Fitting an antibody to a charged and aromatic helical surface

Lysines, an aspartate, aromatic rings and leucines sat close together on one mostly helical face of a Sel1 repeat protein from Neisseriaceae. An antibody Fv aimed at such a site has to pair the charges and cover the greasy patches without burying polar groups that lack a partner. Every structure and binding outcome here was computed, not measured.

Target sequence: MTSEFHPFQQLLTRAKAGDAECFYAVAVCYTTAYGVAADNEQALYWYKKAWKHQHDSETAMAIARIYFHQHNTRNAVYWLEKAVDLGDACAAFEYVQHLMNKKKIKSDILLWQLLTKVVASPDISDEQRNQAFDMIKELSKQ

Starting Fv: VH: EVQLQQSGAELVKPGASVKLSCTASGFSLTRSTIHWVKQRPEQGLEWIGRINAGLGFIKYDPKFQGKATITADTSSNSAYLQLSSLTSEDTAVYYCSRKELSSPRFYWGQGTLVTVSA VL: DIQMTQSPSSLSASLGGKVTITCKASQDIHEELAWYQHKPGKGPRLLIHYADSLQPGIPSRFSGSGSGRDYSFSISNLEPEDIATYYCLQNDSPLTFGGGTKLEIK

Backbone model:
Amino acid sequence: MTSEFHPFQQLLTRAKAGDAECFYAVAVCYTTAYGVAADNEQALYWYKKAWKHQHDSETAMAIARIYFHQHNTRNAVYWLEKAVDLGDACAAFEYVQHLMNKKKIKSDILLWQLLTKVVASPDISDEQRNQAFDMIKELSKQ
Amino acid sequence: EVQLQQSGAELVKPGASVKLSCTASGFSLTRSTIHWVKQRPEQGLEWIGRINAGLGFIKYDPKFQGKATITADTSSNSAYLQLSSLTSEDTAVYYCSRKELSSPRFYWGQGTLVTVSA
Amino acid sequence: DIQMTQSPSSLSASLGGKVTITCKASQDIHEELAWYQHKPGKGPRLLIHYADSLQPGIPSRFSGSGSGRDYSFSISNLEPEDIATYYCLQNDSPLTFGGGTKLEIK
Repeated sequence: MTSEFHPFQQLLTRAKAGDAECFYAVAVCYTTAYGVAADNEQALYWYKKAWKHQHDSETAMAIARIYFHQHNTRNAVYWLEKAVDLGDACAAFEYVQHLMNKKKIKSDILLWQLLTKVVASPDISDEQRNQAFDMIKELSKQ
Repeated sequence: EVQLQQSGAELVKPGASVKLSCTASGFSLTRSTIHWVKQRPEQGLEWIGRINAGLGFIKYDPKFQGKATITADTSSNSAYLQLSSLTSEDTAVYYCSRKELSSPRFYWGQGTLVTVSA
Repeated sequence: DIQMTQSPSSLSASLGGKVTITCKASQDIHEELAWYQHKPGKGPRLLIHYADSLQPGIPSRFSGSGSGRDYSFSISNLEPEDIATYYCLQNDSPLTFGGGTKLEIK
């Protein structure tokens, strides 16, 4: 039984009262089991409320990761594309990774454009950048 | 005030190309997605494609692959739609539309009429 | 690719009446659907976003509902200025329009 004064309970009370600044944090609590049992259905509910209030790539990515974890590729890619459209280079890296992992990989102007931008981004880790270079090498063999 | 100003009407010959512009004022293109939409008389609205101006990511509706080329120039705060190999089916009003990062609102330009006539 | 199937393609209704338009998506679009009004010579006008959220300044006689793949839009107490073509739009990447519904007042 969670204490009434646990930080999760305070966040949840504010979120239910319509305080949108709490929506994302409540969803994270359900994802990480902080003050509440982990519950991906509740996490998705609160992430979608955060998204409805304000579109940001962090929220879209959080939703995508839940769907990837559930092996729901269609919905995961739906949300990953939203983060890419918001200009998130980390999301672009994961999107390219997803495209490259499909069988029948084909060279594609969009795929080259994404990879070029990913490797140049300051927001990508050195490890991710090196992996993106490896993907470029794979595509150039085609 | 946020505005999208589109280039003026075009009268062009079949087989030619045309390049339409969409210039943003009141916001920076670098954190926006710009969509292009086609509207023919007595027909619905058709999505052509979009560009994320910050990263340059472009996506087209398959029907417009090879017909349309979308670009952006952040230094002039403008997006462009180029249409190639024009036919009478390309006669339409073309809209640009902008979705900003944190708003559910779309801002629409006034439209550009393209008339393809021999 | 997401496809939107809008019906009906046209409607005729009386002043003060009510009409309902539906859109079905080819996959779950997570309530990311908008309803637009389009009049000749003007850019599209956003009425409803996120399936059911009325835009500021839009009369409450416009309403929307739905989830998953199935969405509805209604206009009650029809007025002469409601003569227009109405579109559903999956309004994130990619933008995908329904075929439109032409509304006439008899």

HC and LC denote the antibody's heavy and light chains, numbered sequentially along each chain rather than by an antibody scheme. Each mutant was compared with the parent sequence, meaning the best design up to that point.

1. With HC L101V, LC Y50I and LC S53A, the binder ended up with worse predicted binding. In the parent, HC L101 in CDR-H3 had rested on target L86. In CDR-L2, Y50 had hydrogen bonded to target W51 and H55, and S53 to target K52. The mutant shortened the leucine and removed both hydroxyls, but it gave no reliable model of the complex, so the cause stayed unclear.

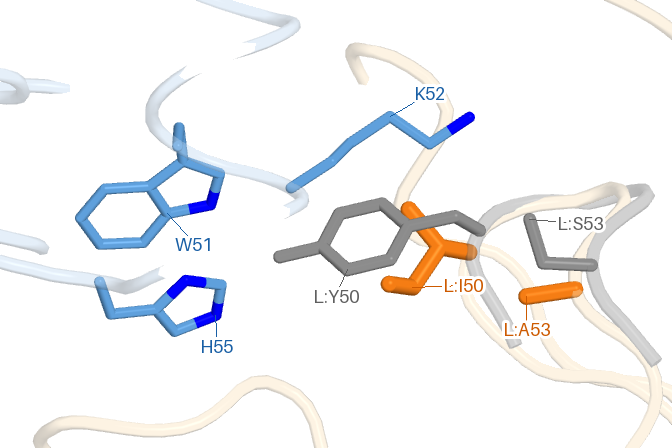
LC Y50I and S53A near target W51, K52 and H55, with old side chains in gray, new ones in orange and target residues in blue. Only one of the repeated predictions is pictured each time, with dashes for its possible hydrogen bonds; a bond that most other predictions lack is treated as absent in the text.

2. HC L55T appeared beneficial to predicted binding. This CDR-H2 leucine had lain against target G87, which the threonine only grazed. HC K59 gained packing on target L110, while LC Y50 lost its packing on target W51. The contacts did not clearly explain the gain, though a smaller, more polar residue may have let the loop settle differently. The mutation was kept.

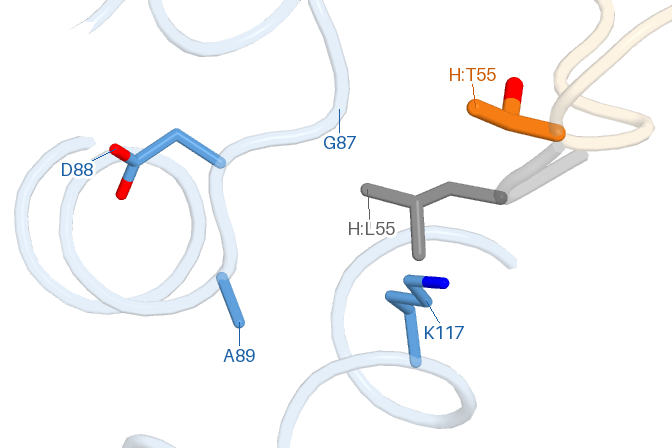
HC L55T beside target G87, D88, A89 and K117.

3. Introduced together, HC F57I and LC S53D were a neutral change for predicted binding. In CDR-H2, F57 had covered target Q113, L114 and K117, whereas isoleucine reached only Q113. The aspartate turned a faint contact with target K52 into a salt bridge, and HC K99 came near the like charge of target K82. Gains and losses may have cancelled, and the parent stayed.

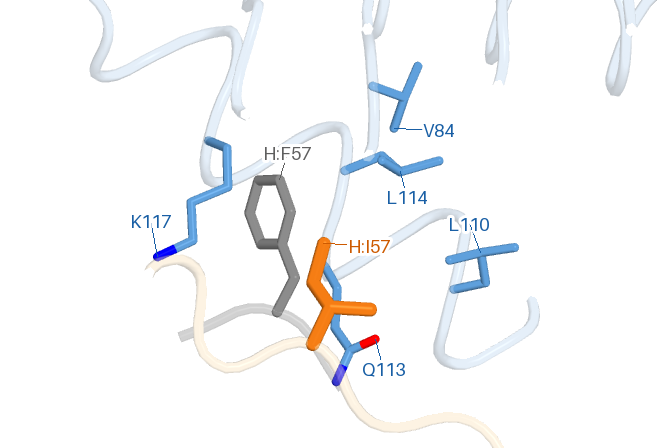
HC F57I with target V84, L110, Q113, L114 and K117.

4. As for LC I29L, the modelled complex ended up binding worse. In CDR-L1, I29 had packed on target Y78 and hydrogen bonded to it through the backbone. Leucine hardly reached that ring, and LC I2 and E32 lost their contacts with it too. Isoleucine's branching near the backbone probably helped shape the loop around the tyrosine.

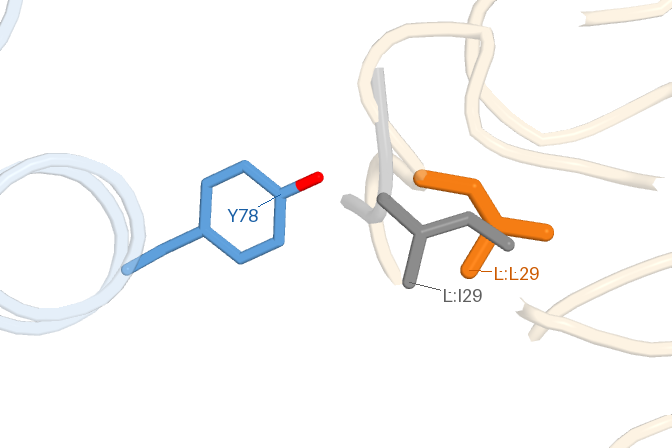
LC I29L next to target Y78.

5. The pair HC I58P and LC Y50F appeared strongly detrimental to predicted binding. The backbone of HC I58 had hydrogen bonded to target Q113, and LC Y50 had leaned on target K52. Proline lacks an amide hydrogen and restricts the backbone, while phenylalanine lacks tyrosine's hydroxyl. Either could have mattered, as no dependable pose emerged.

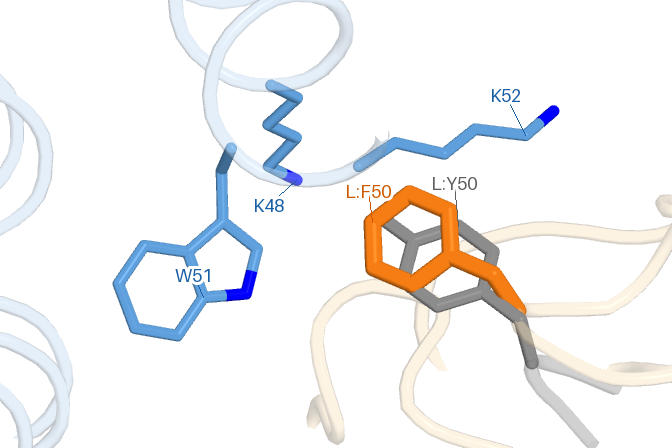
LC Y50F with target K48, W51 and K52.

6. Introduced into the parent, HC F57L, HC K59S and LC D28P were a large setback for predicted binding. The two HC residues had covered target L110, Q113, L114 and K117, while LC D28 had only brushed target N75 and Y78. Smaller side chains may have uncovered the first patch, or proline may have distorted CDR-L1. The mutant could not be placed with confidence.

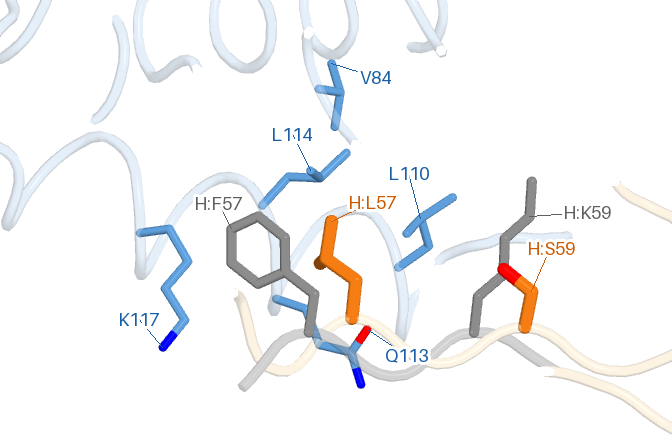
HC F57L and K59S near target V84, L110, Q113, L114 and K117.

7. With HC A53L, HC G54L and LC S53D, the binder was predicted to bind better. Neither HC position had made a lasting contact before. Now L54 packed on target L86, although L53 still found no partner and HC K59 lost its packing on target L110. LC D53 again formed a salt bridge with target K52. Leucine against leucine and acid against lysine were both plausible gains, but their shares could not be separated. All three mutations were carried forward.

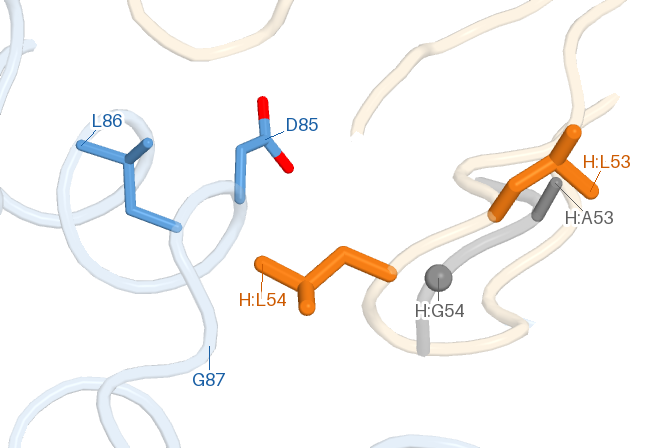
HC G54L and A53L beside target D85, L86 and G87.

8. HC N52L, S102G and P104F together appeared detrimental to predicted binding. HC N52 had hydrogen bonded to the backbone of target D85, where leucine could only pack. In CDR-H3, S102 had made a backbone-to-backbone hydrogen bond with target H55, and P104 had rested against that histidine. Their replacements scarcely touched it, perhaps because adding glycine and removing proline loosened the loop.

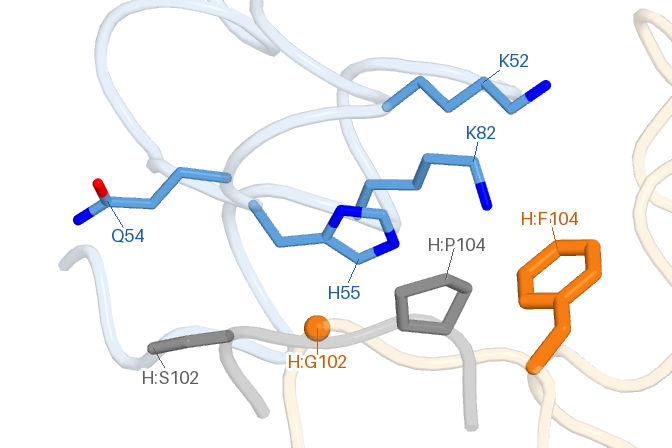
HC P104F and S102G with target K52, Q54, H55 and K82.

9. Introduced as a set, HC K59Y, LC I29L and LC H30T were a major setback for predicted binding. LC H30 had nestled among target K48, Y67, N75, Y78 and W79, hydrogen bonding to K48, N75 and W79. Threonine reached only Y78, and was probably too small for this pocket. LC L29 lost hold of Y78, and LC D92 lost its salt bridge to target K82. The new packing of HC Y59 on target L110 evidently did not compensate.

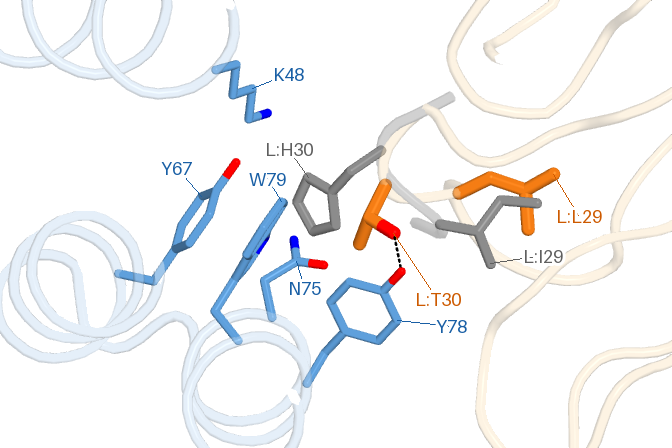
LC H30T and I29L among target K48, Y67, N75, Y78 and W79.

10. As for HC R50L with HC I58P, the binder ended up with weaker predicted binding. R50 had formed a salt bridge with target D85, and I58 a backbone hydrogen bond with target Q113. Neither replacement made steady contact. CDR-H2 thus gave up two polar links at once, which likely explained the decline.

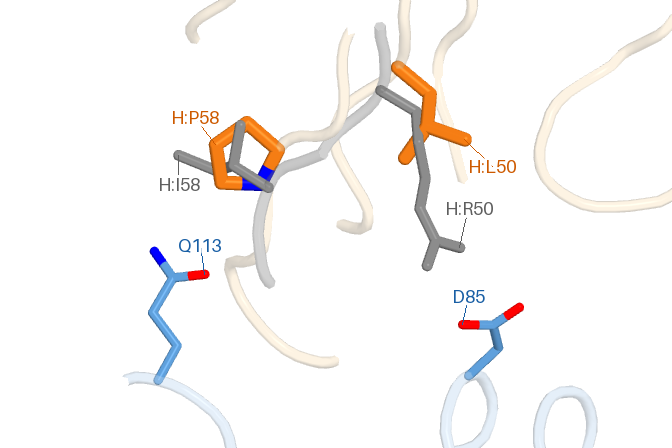
HC I58P and R50L near target D85 and Q113.

11. HC F57I with HC S103T appeared inconsequential for predicted binding. The phenylalanine had spanned target V84, L110, Q113, L114 and K117. Isoleucine kept Q113 and L114, while HC K59 picked up L110. Serine and threonine alike only skimmed target H55. The patch under HC 57 seemed to tolerate a smaller hydrophobic residue, but the parent was retained.

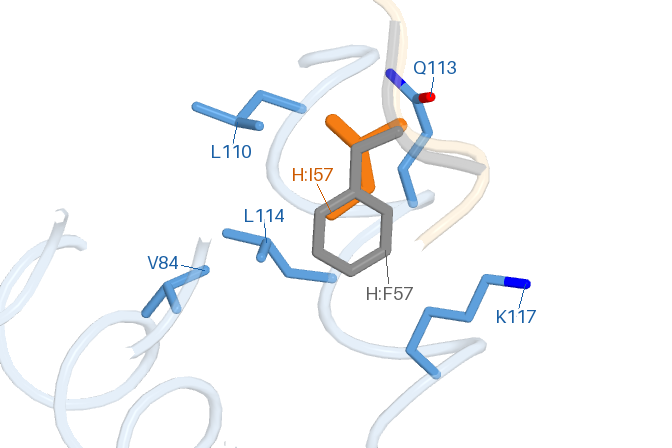
HC F57I against target V84, L110, Q113, L114 and K117.

12. Introduced together, HC R50I, HC K99H and LC H30L were a severe setback for predicted binding. HC K99 had been marginal, just grazing target H55. The other two mutations removed the charge that paired with target D85 and the ring that sat beside target Y78 and W79. Those were the likelier causes, though no trustworthy pose was available to check.

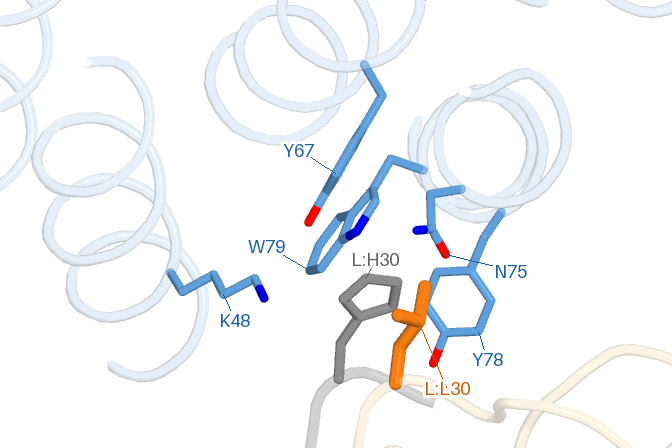
LC H30L, laid onto the earlier design's pose, with target K48, Y67, N75, Y78 and W79.

13. With HC S103T and LC H30F, the binder ended up with better predicted binding. The HC change merely traded a faint contact with target H55 for one with target H53. LC F30 gave up histidine's hydrogen bonds but still packed on target K48, Y67, N75, Y78 and W79. Since threonine and leucine had both appeared there in much poorer mutants, the pocket seemed to favor a flat ring over hydrogen bonding, although position 30 was never changed alone. Both mutations were kept.

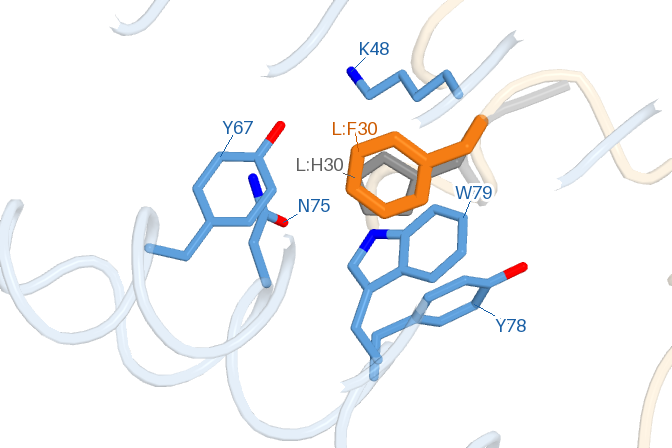
LC H30F among target K48, Y67, N75, Y78 and W79.

14. LC I29L, F30H and S93T together appeared detrimental to predicted binding. Histidine regained hydrogen bonds to target N75 and W79 but no longer packed on target K48. T93 lost serine's slight contact with target D85. As in the fourth mutant, L29 slipped away from target Y78, along with LC I2 and E32, so the histidine could not be singled out.

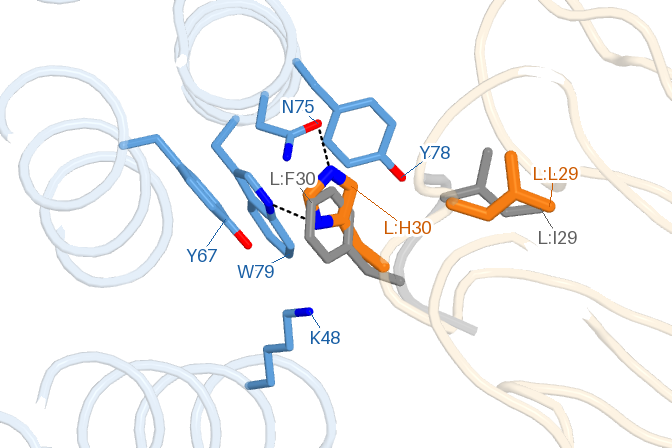
LC F30H and I29L with target K48, Y67, N75, Y78 and W79.

15. Introduced alone, HC N52T was a setback for predicted binding. Threonine did not reproduce asparagine's hydrogen bond to the backbone of target D85, and HC L54 came away from target L86. Leucine had also lost this bond, which suggested that the position needed both the reach and the polarity of the amide.

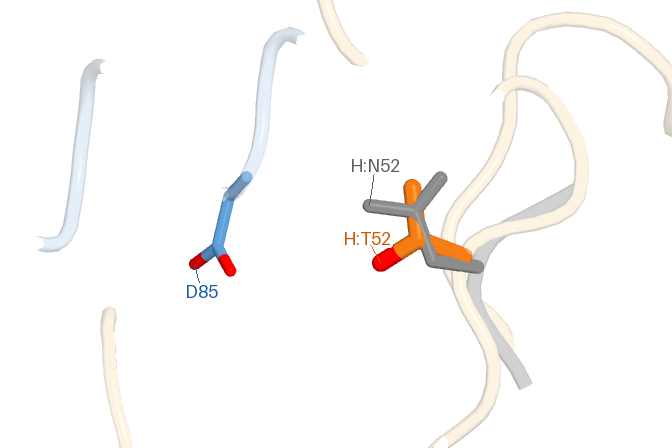
HC N52T beside target D85.

The best design was the thirteenth mutant, carrying HC A53L, G54L, L55T and S103T with LC H30F and S53D. It was predicted to bind far better than the starting Fv, with moderate confidence in the modelled interface.

Final Fv: VH: EVQLQQSGAELVKPGASVKLSCTASGFSLTRSTIHWVKQRPEQGLEWIGRINLLTGFIKYDPKFQGKATITADTSSNSAYLQLSSLTSEDTAVYYCSRKELSTPRFYWGQGTLVTVSA VL: DIQMTQSPSSLSASLGGKVTITCKASQDIFEELAWYQHKPGKGPRLLIHYADDLQPGIPSRFSGSGSGRDYSFSISNLEPEDIATYYCLQNDSPLTFGGGTKLEIK

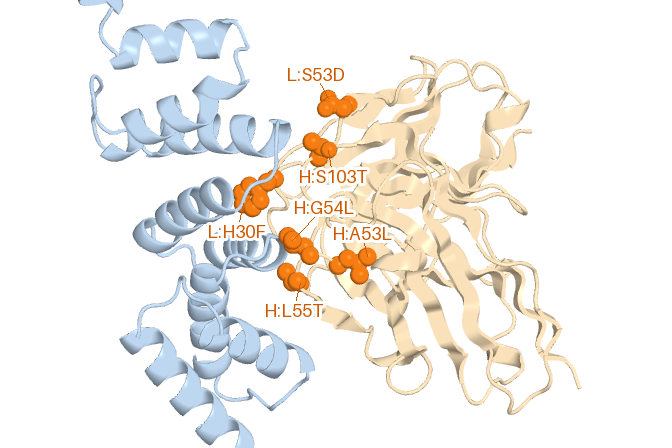
The final complex, with the target in pale blue, the binder in pale orange and side chains that differ from the start as orange spheres.

On the light chain, the predictions favored surrounding target Y78, with isoleucine at LC 29, an aromatic ring at LC 30, and hydrogen bonds from LC E32 and Q90. Acids suited the target's lysines, with LC E32 and D92 facing K82, and LC D53 facing K52 beside LC Y50. On the heavy chain, they favored R50 and N52 at target D85, a leucine at HC 54 against target L86, threonine over leucine at HC 55, and phenylalanine or isoleucine at HC 57 over target L114. HC S102 and P104 held target H55. The changes to avoid were leucine at LC 29 and threonine at HC 52, each predicted to weaken binding on its own. The evidence from combined mutations also argued against proline at HC 58, losing the charge at HC 50, and removing the ring at LC 30.